Designing a minibinder against a DUF2202 domain-containing protein

The target is a DUF2202 domain-containing protein from Gammaproteobacteria.

Target sequence: MLVTGVPECCEVAWRAWHMDALYVGAFIEEVDMHDIEVAIDITSHEDIISVYEELLKGSRNHLRSFVSKIEAEGVVYKAQYLTQEEVDAIVDTSMERGSI

Starting binder sequence: MSEEERESERREIRILERRKERLEDLYEDAERYMDANAPKEPSLRDPYRRGARMTLEIIDDDINIIEEALERL

Co-folded model of the target and the binder:
């Protein structure tokens, strides 16, 4: 009773399996966004920067989707690679439209 | 355009090509991992496969963006 922060084991099997796949997807997007940002910093050609910016927009939307589904289960998503502030800045904003 | 600028552009295109190759490898690795770890029980497997499909589709989207860009460059 005095031990807090250790949940009872009732995270059902669907949380273990469904959530694992979602966490993998979210992790991939966090790492990929960082790598793309690094690539932009060292790239000088505008056409190639435009490609990286398109990839970044897609990654932000994908992260929003993964986090939304994870948090629908009643948990707060904890950043896995980026800072929590970076993730929150992304997931607290709406989906971005296409390149039109 | 100088020869130096052309070489710089070719180098950056090769970097983009290598990024695509890494994404293709990631797709295969993720697919193998998720196939190997998929639950046998249908009530667990169906939600797992939905998340797995979403992950693979995202990697494929990035590959397609790069492929289309390489056709333009």
């Amino acid at each position: 009773m005095l031990v807090t922060g250790v949940p009872e084991c009732c995270e059902v099997a669907w949380r273990a399996w469904h959530m694992d796949a979602l966490y993998v997807g979210a992790f991939i997007e966090e790492v990929d966004m960082h790598d793309i940002e690094v690539a932009i910093d060292i790239t000088s050609h505008e056409d190639i920067i435009s490609v990286y910016e398109e990839l970044l927009k897609g990654s932000r939307n994908h992260l929003r989707s993964f986090v939304s589904k994870i948090e629908a289960e009643g948990v707060v998503y904890k950043a896995q690679y980026l800072t929590q502030e970076e993730v929150d800045a992304i997931v607290d904003t709406s989906m971005e439209r296409g390149s039109i | 355009m100088s020869e130096e600028e052309r070489e710089s552009e070719r180098r950056e295109i090769r970097i983009l090509e290598r990024r695509k190759e890494r994404l293709e490898d990631l797709y295969e690795d993720a697919e193998r991992y998720m196939d190997a770890n998929a639950p046998k029980e249908p009530s667990l497997r169906d939600p797992y496969r939905r998340g797995a499909r979403m992950t693979l589709e995202i990697i494929d989207d990035d590959i397609n963006i790069i492929e289309e860009a390489l056709e333009r460059l």

Every structure and every effect on binding described here is predicted by computation, not measured.

The first step makes the substitution N37F in the starting binder, and the modelled interface deteriorates. Asn37, in the binder's first helix, only grazes target Trp17. The variant cannot be placed reliably on the target, so its contacts offer no explanation. The starting binder remains the reference, the best design so far, on which each step builds and against which it is judged.

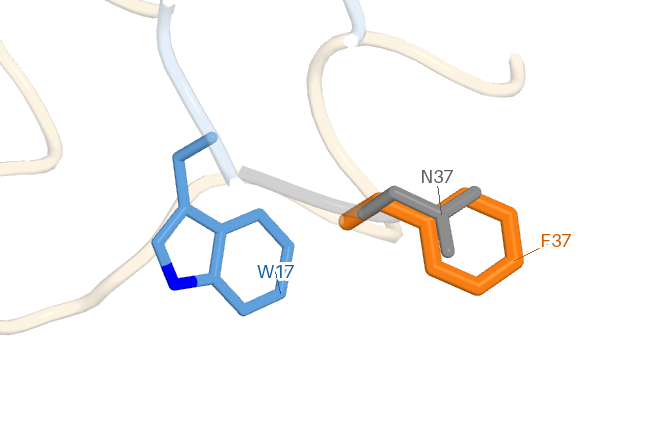
N37F near target Trp17, with the variant laid onto the reference pose, the old side chain gray, the new one orange and the target residue blue. Here and below, any dashes link polar atoms that lie close in one sampled model; the text goes by what most predictions agree on, which may be fewer bonds.

L26Q, also in the first helix, is predicted to be tolerated, with no gain. Leu26 brushes target Ile28, while glutamine finds no lasting partner, and binder Arg19 loses its salt bridge to target Asp32. The leucine seems to contribute little, and the reference stays.

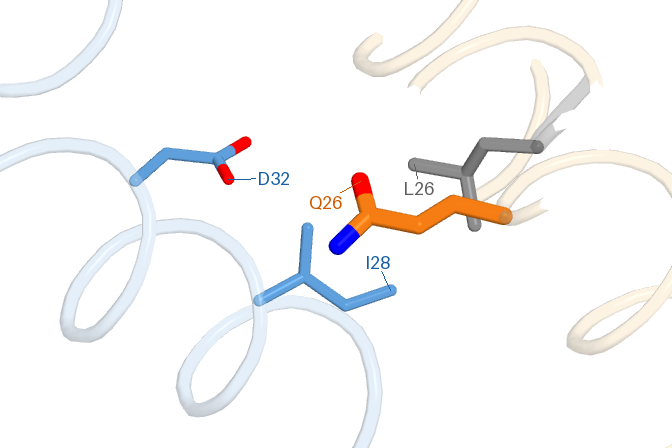
L26Q with target Ile28 and Asp32.

With I15A, the modelled interface improves greatly, and this variant becomes the reference. The contacts do not show why, since isoleucine and alanine at this first-helix position both sit just within reach of target Tyr52. Alanine may relieve crowding or suit the helix better than a beta-branched residue does.

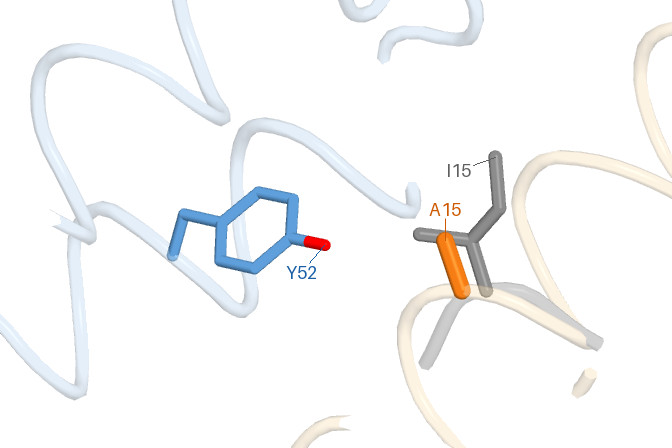
I15A beside target Tyr52.

In the second helix, I58P is expected to leave affinity about the same. Ile58 rests against target Glu29, His62 and Phe66. Proline keeps the two rings but gives up Glu29, and binder Met54 parts from target Ser65 and Phe66. A large side chain appears unnecessary at position 58, but the substitution is not kept.

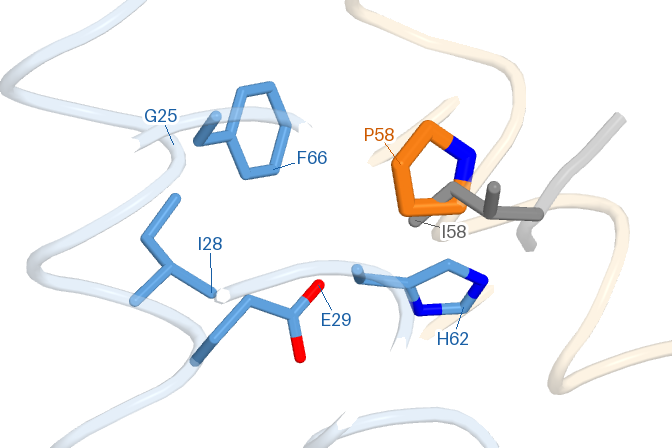
I58P among target Gly25, Ile28, Glu29, His62 and Phe66.

E9H, early in the first helix, is predicted to be advantageous. Glu9 simply lies against target His45. Histidine keeps that contact, adds a backbone hydrogen bond to His45, and both touches and hydrogen-bonds to target Asp47. Binder Arg19 also gains contact with target Tyr52. A hydrogen-bond donor probably suits the acidic Asp47 better than another negative charge, and His9 is carried forward.

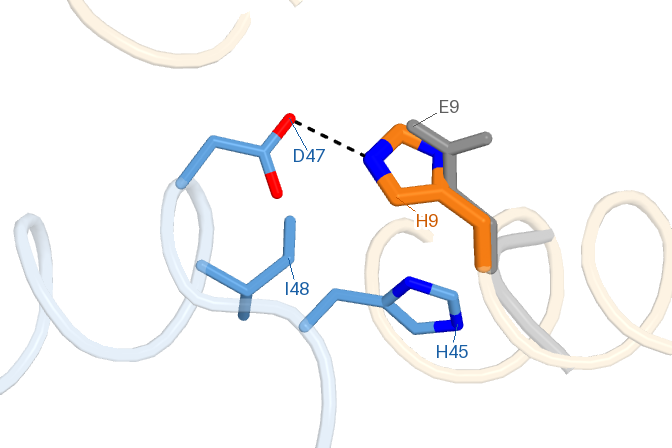
E9H with target His45, Asp47 and Ile48.

The next step, M34L, is expected to enhance affinity. Met34, late in the first helix, has no consistent contact with the target, whereas leucine settles against target Ala21 and Val24. Both side chains are hydrophobic, so the gain likely comes from shape, with the branched, less flexible leucine fitting this small nonpolar patch. Leu34 joins the reference.

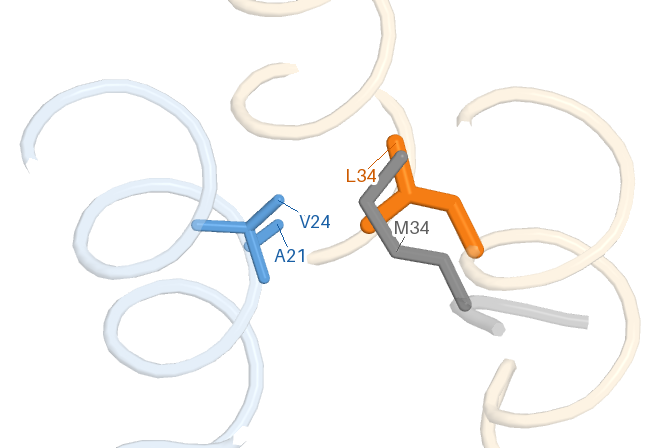
M34L beside target Ala21 and Val24.

H9Q/I13E changes two first-helix residues, and the modelled interface deteriorates sharply. Gln9 still touches target His45 but lacks the histidine's hydrogen bonds to His45 and Asp47. Glu13 loses the isoleucine's faint contact with target Ile48. The hydrogen bond from binder Glu12 to target Ser44 also goes, as does the salt bridge from binder Arg19 to target Asp35. Either substitution could be responsible, and neither is kept.

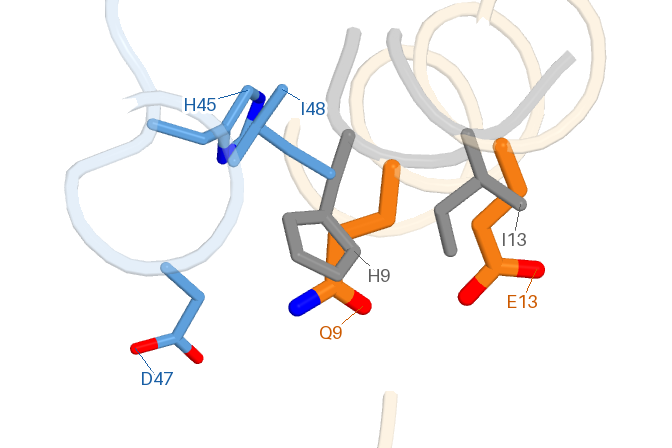
H9Q/I13E with target His45, Asp47 and Ile48.

T55F, in the second helix, is predicted to be damaging. Thr55 sits against target Val24 and Gly25 and hydrogen-bonds to the backbone of Ala21 and Gly25. Phenylalanine trades all of this for contact with target Ile28, and distant binder Glu12 loses its hydrogen bonds to target Ser44 and His45. The ring may be too bulky for such a close approach to the target helix, so Thr55 stays.

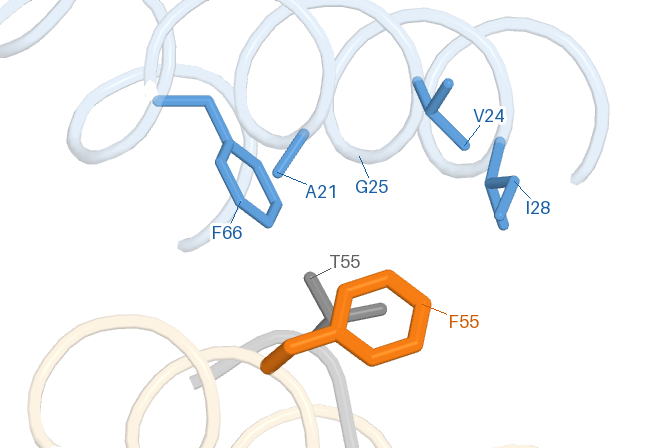
T55F among target Ala21, Val24, Gly25, Ile28 and Phe66.

S8T leaves the modelled interface about as good as before. Ser8, in the first helix, hydrogen-bonds to target His45. Threonine only leans on that ring, and binder Glu12 stops packing against it. The serine's bond appears dispensable, and the reference is unchanged.

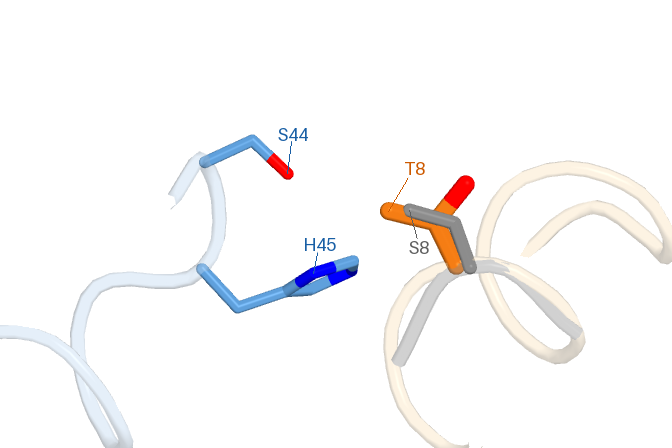
S8T beside target Ser44 and His45.

Little change in affinity is expected from E5D. Near the start of the first helix, either acidic side chain only skims target His45. Binder Arg19 and Arg22 lose their salt bridges to target Asp35 at no evident cost, which suggests that these pairings are secondary. Glu5 is retained.

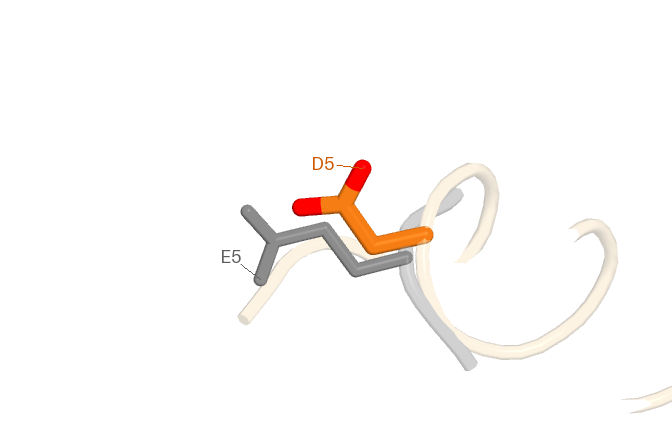
E5D, with no target residue close enough to be drawn.

L34K is expected to reduce affinity. Lysine gives up the leucine's packing against target Ala21 and Val24 and finds no stable replacement, while binder Glu12 loses its hydrogen bonds to target Ser44 and His45. Like methionine, lysine is long and flexible, and its charge is probably a further handicap beside a nonpolar patch. The reference keeps Leu34.

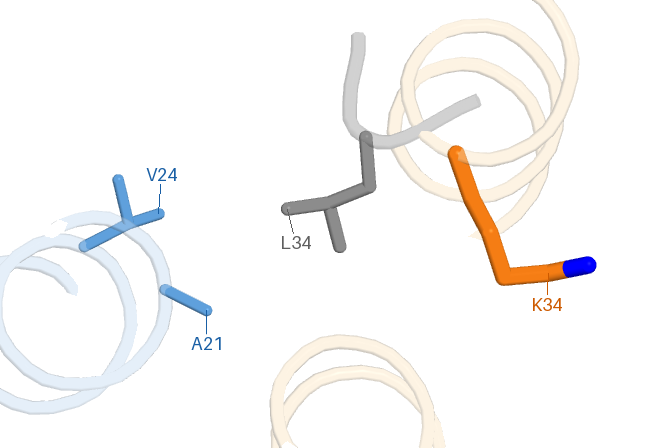
L34K beside target Ala21 and Val24.

When Y48A is made in the second helix, the modelled interface deteriorates. Tyr48 spreads across target Trp17, His18 and Ala21, but alanine reaches only Trp17. Binder Leu26 gains contact with target Ile28, while the Glu12 hydrogen bonds again disappear. A methyl group likely covers too little of this surface, and the substitution is dropped.

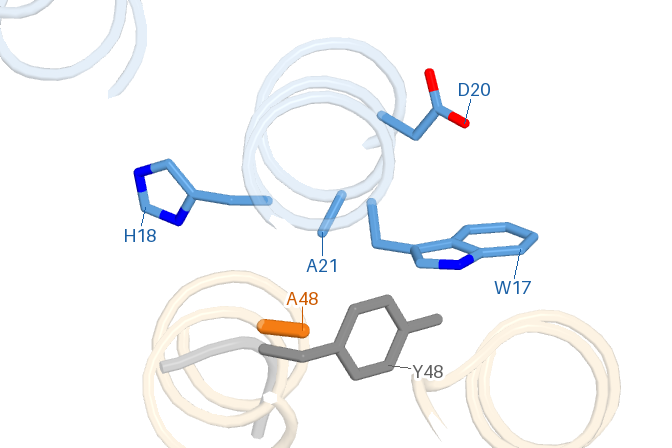
Y48A with target Trp17, His18, Asp20 and Ala21.

At the same position, Y48R is predicted to be tolerated. Arginine leaves the tyrosine's partners to lie against target Trp14 and form a salt bridge with target Glu11. Among other shifts, binder Tyr33 gains a hydrogen bond to target Asp20, and binder Leu34 loses target Val24. The new interactions seem to balance the lost ones, and with no net gain Tyr48 stays.

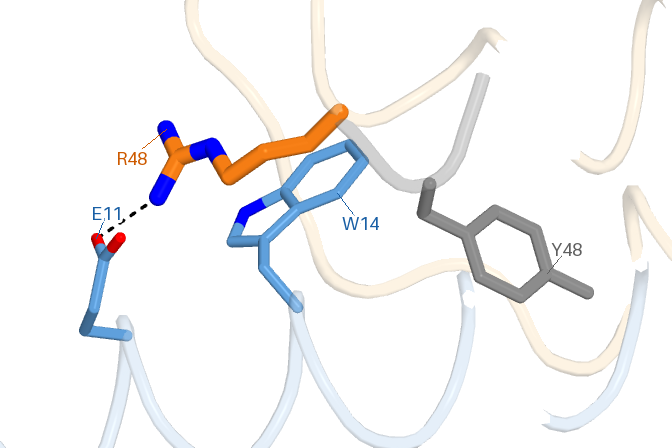
Y48R with target Glu11 and Trp14, the old binder laid onto the new pose.

T55I is expected to have little effect on affinity and is not adopted. Isoleucine cannot make the threonine's hydrogen bonds to the target backbone, but it packs against target Ala21 and Val24, which binder Leu34 no longer touches. Set beside the phenylalanine result, this suggests that a compact, beta-branched shape matters more here than the hydroxyl.

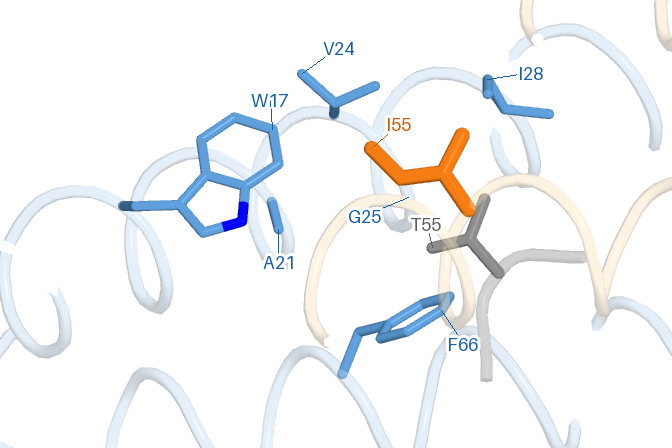
T55I among target Trp17, Ala21, Val24, Gly25, Ile28 and Phe66.

In the loop between the binder's helices, K40R is predicted to be neutral. Neither lysine nor arginine engages the target steadily, and the positive charge is preserved, which probably explains the lack of effect. The reference keeps Lys40.

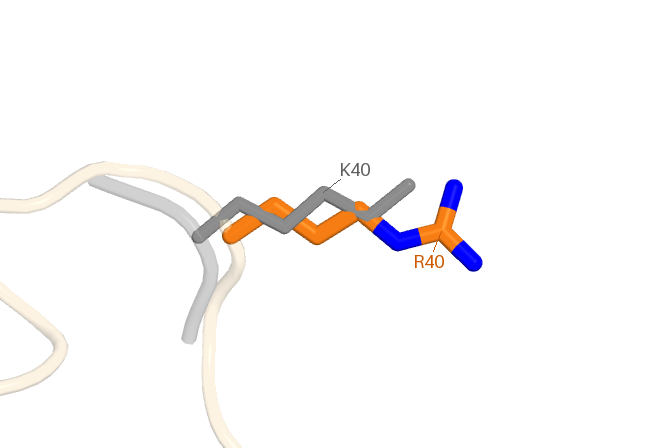
K40R, with no target residue near enough to be shown.

Together, Y33F/Y48L are predicted to be severely damaging. In the first helix, Tyr33 touches target Val3 and Val24, whereas Phe33 meets target Trp17. Leu48 abandons target Trp17, His18 and Ala21 for Trp14, and binder Glu12 loses its hydrogen bonds. Leucine cannot offer the salt bridge that accompanied arginine's similar move, which may matter, but its effect cannot be separated from that of Y33F. Both tyrosines stay.

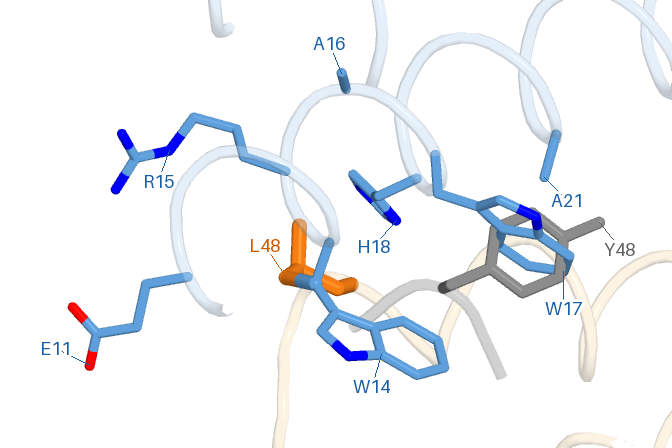
Y48L with nearby target residues including Trp14, Trp17, His18 and Ala21.

D62W, in the second helix, is expected to reduce affinity greatly. Asp62 touches target Leu55 and sits close to the like charges of target Glu29 and Asp32. Tryptophan removes that repulsion, packs against target Ile28, Glu29, Asp32 and Leu55, and hydrogen-bonds to target Ser59. These richer contacts do not explain the result. The large ring may strain the fit elsewhere, as binder Arg22 loses target Asp35 and binder Pro47 loses target His18. The reference stands.

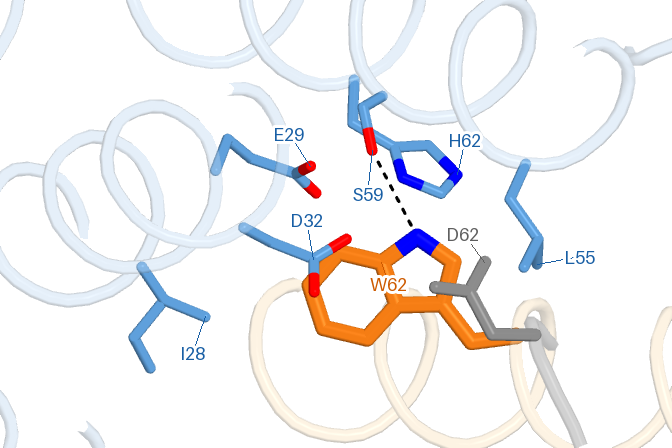
D62W among target Ile28, Glu29, Asp32, Leu55, Ser59 and His62.

With the charge reversal E12K, the modelled interface deteriorates severely. From the first helix, Glu12 nestles against target Thr43, His45 and Ile48 and hydrogen-bonds to Ser44 and to the backbone of Ser44 and His45. Lysine forms a salt bridge with target Asp47 but loses those bonds, and binder His9 loses its own bonds to His45 and Asp47. This target loop appears to need a hydrogen-bond acceptor, which a lysine side chain cannot supply. Glu12 stays.

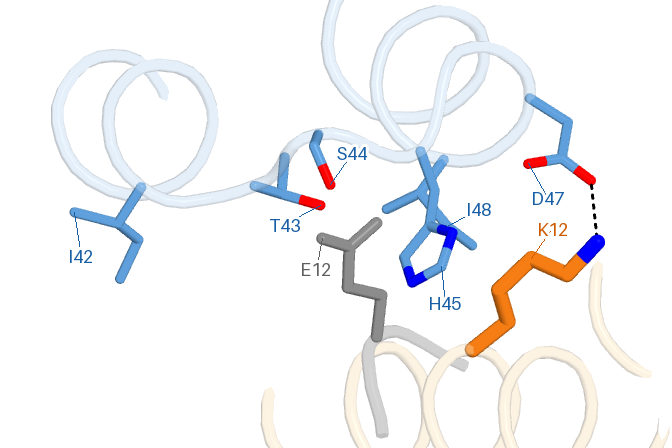
E12K with target Ile42, Thr43, Ser44, His45, Asp47 and Ile48.

I58A/D62P changes two second-helix residues, and the modelled interface improves. Ala58 keeps contact with target His62 and Phe66 while giving up Gly25 and Glu29. Pro62 only grazes target Leu55, but it places no negative charge beside target Glu29 and Asp32. Binder Arg22 loses its salt bridge to target Asp35 here too, so that loss alone is unlikely to explain the tryptophan result. Removing repulsion without adding bulk is a plausible source of the gain, though neither substitution is tested alone. Both enter the reference.

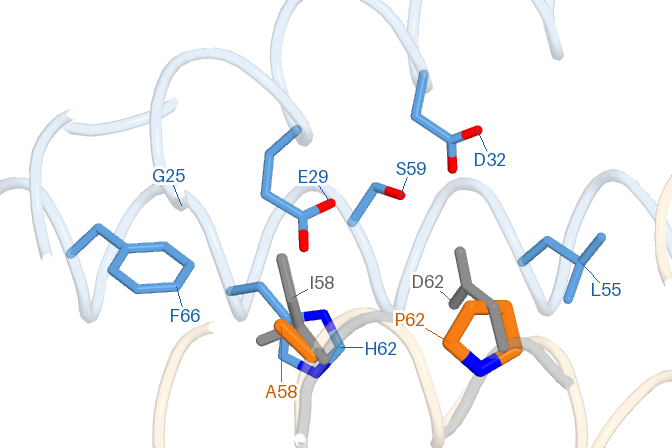
I58A/D62P among target Gly25, Glu29, Asp32, Leu55, Ser59, His62 and Phe66.

The best design overall carries E9H/I15A/M34L/I58A/D62P. Its interface is modelled with confidence, and it is predicted to bind far better than the starting binder.

Final binder sequence: MSEEERESHRREIRALERRKERLEDLYEDAERYLDANAPKEPSLRDPYRRGARMTLEAIDDPINIIEEALERL

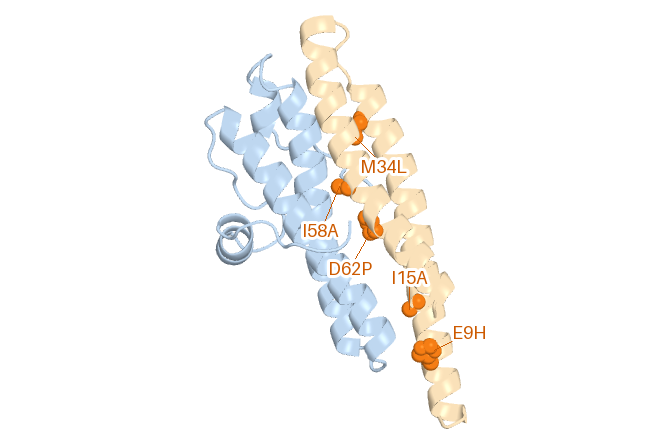
The whole final complex, with the target pale blue, the binder pale orange and the side chains that differ from the start as orange spheres.

Against this target, the predictions favor a polar anchor on the stretch from target Thr43 to Asp47, with glutamate at binder position 12 accepting hydrogen bonds and histidine at 9 bonding to His45 and Asp47. They strongly favor alanine over isoleucine at binder position 15, for reasons the contacts leave open. Along the target helix from Trp17 to Gly25, they favor leucine at binder position 34, a compact threonine or isoleucine at 55, and a long side chain at 48 that either covers the surface, like tyrosine, or reaches a charged partner, like arginine. Near target Glu29, Asp32 and Phe66, they favor the small, uncharged pair of binder Ala58 and Pro62. Binder Leu16, Ile65, Ile66 and Ala69 cover the nonpolar surface around target Val51 and Leu55, though no step tests them.

The predictions argue against lysine at binder position 12 or 34, alanine at 48, bulky aromatic rings at 37, 55 or 62, and the pairs H9Q/I13E and Y33F/Y48L.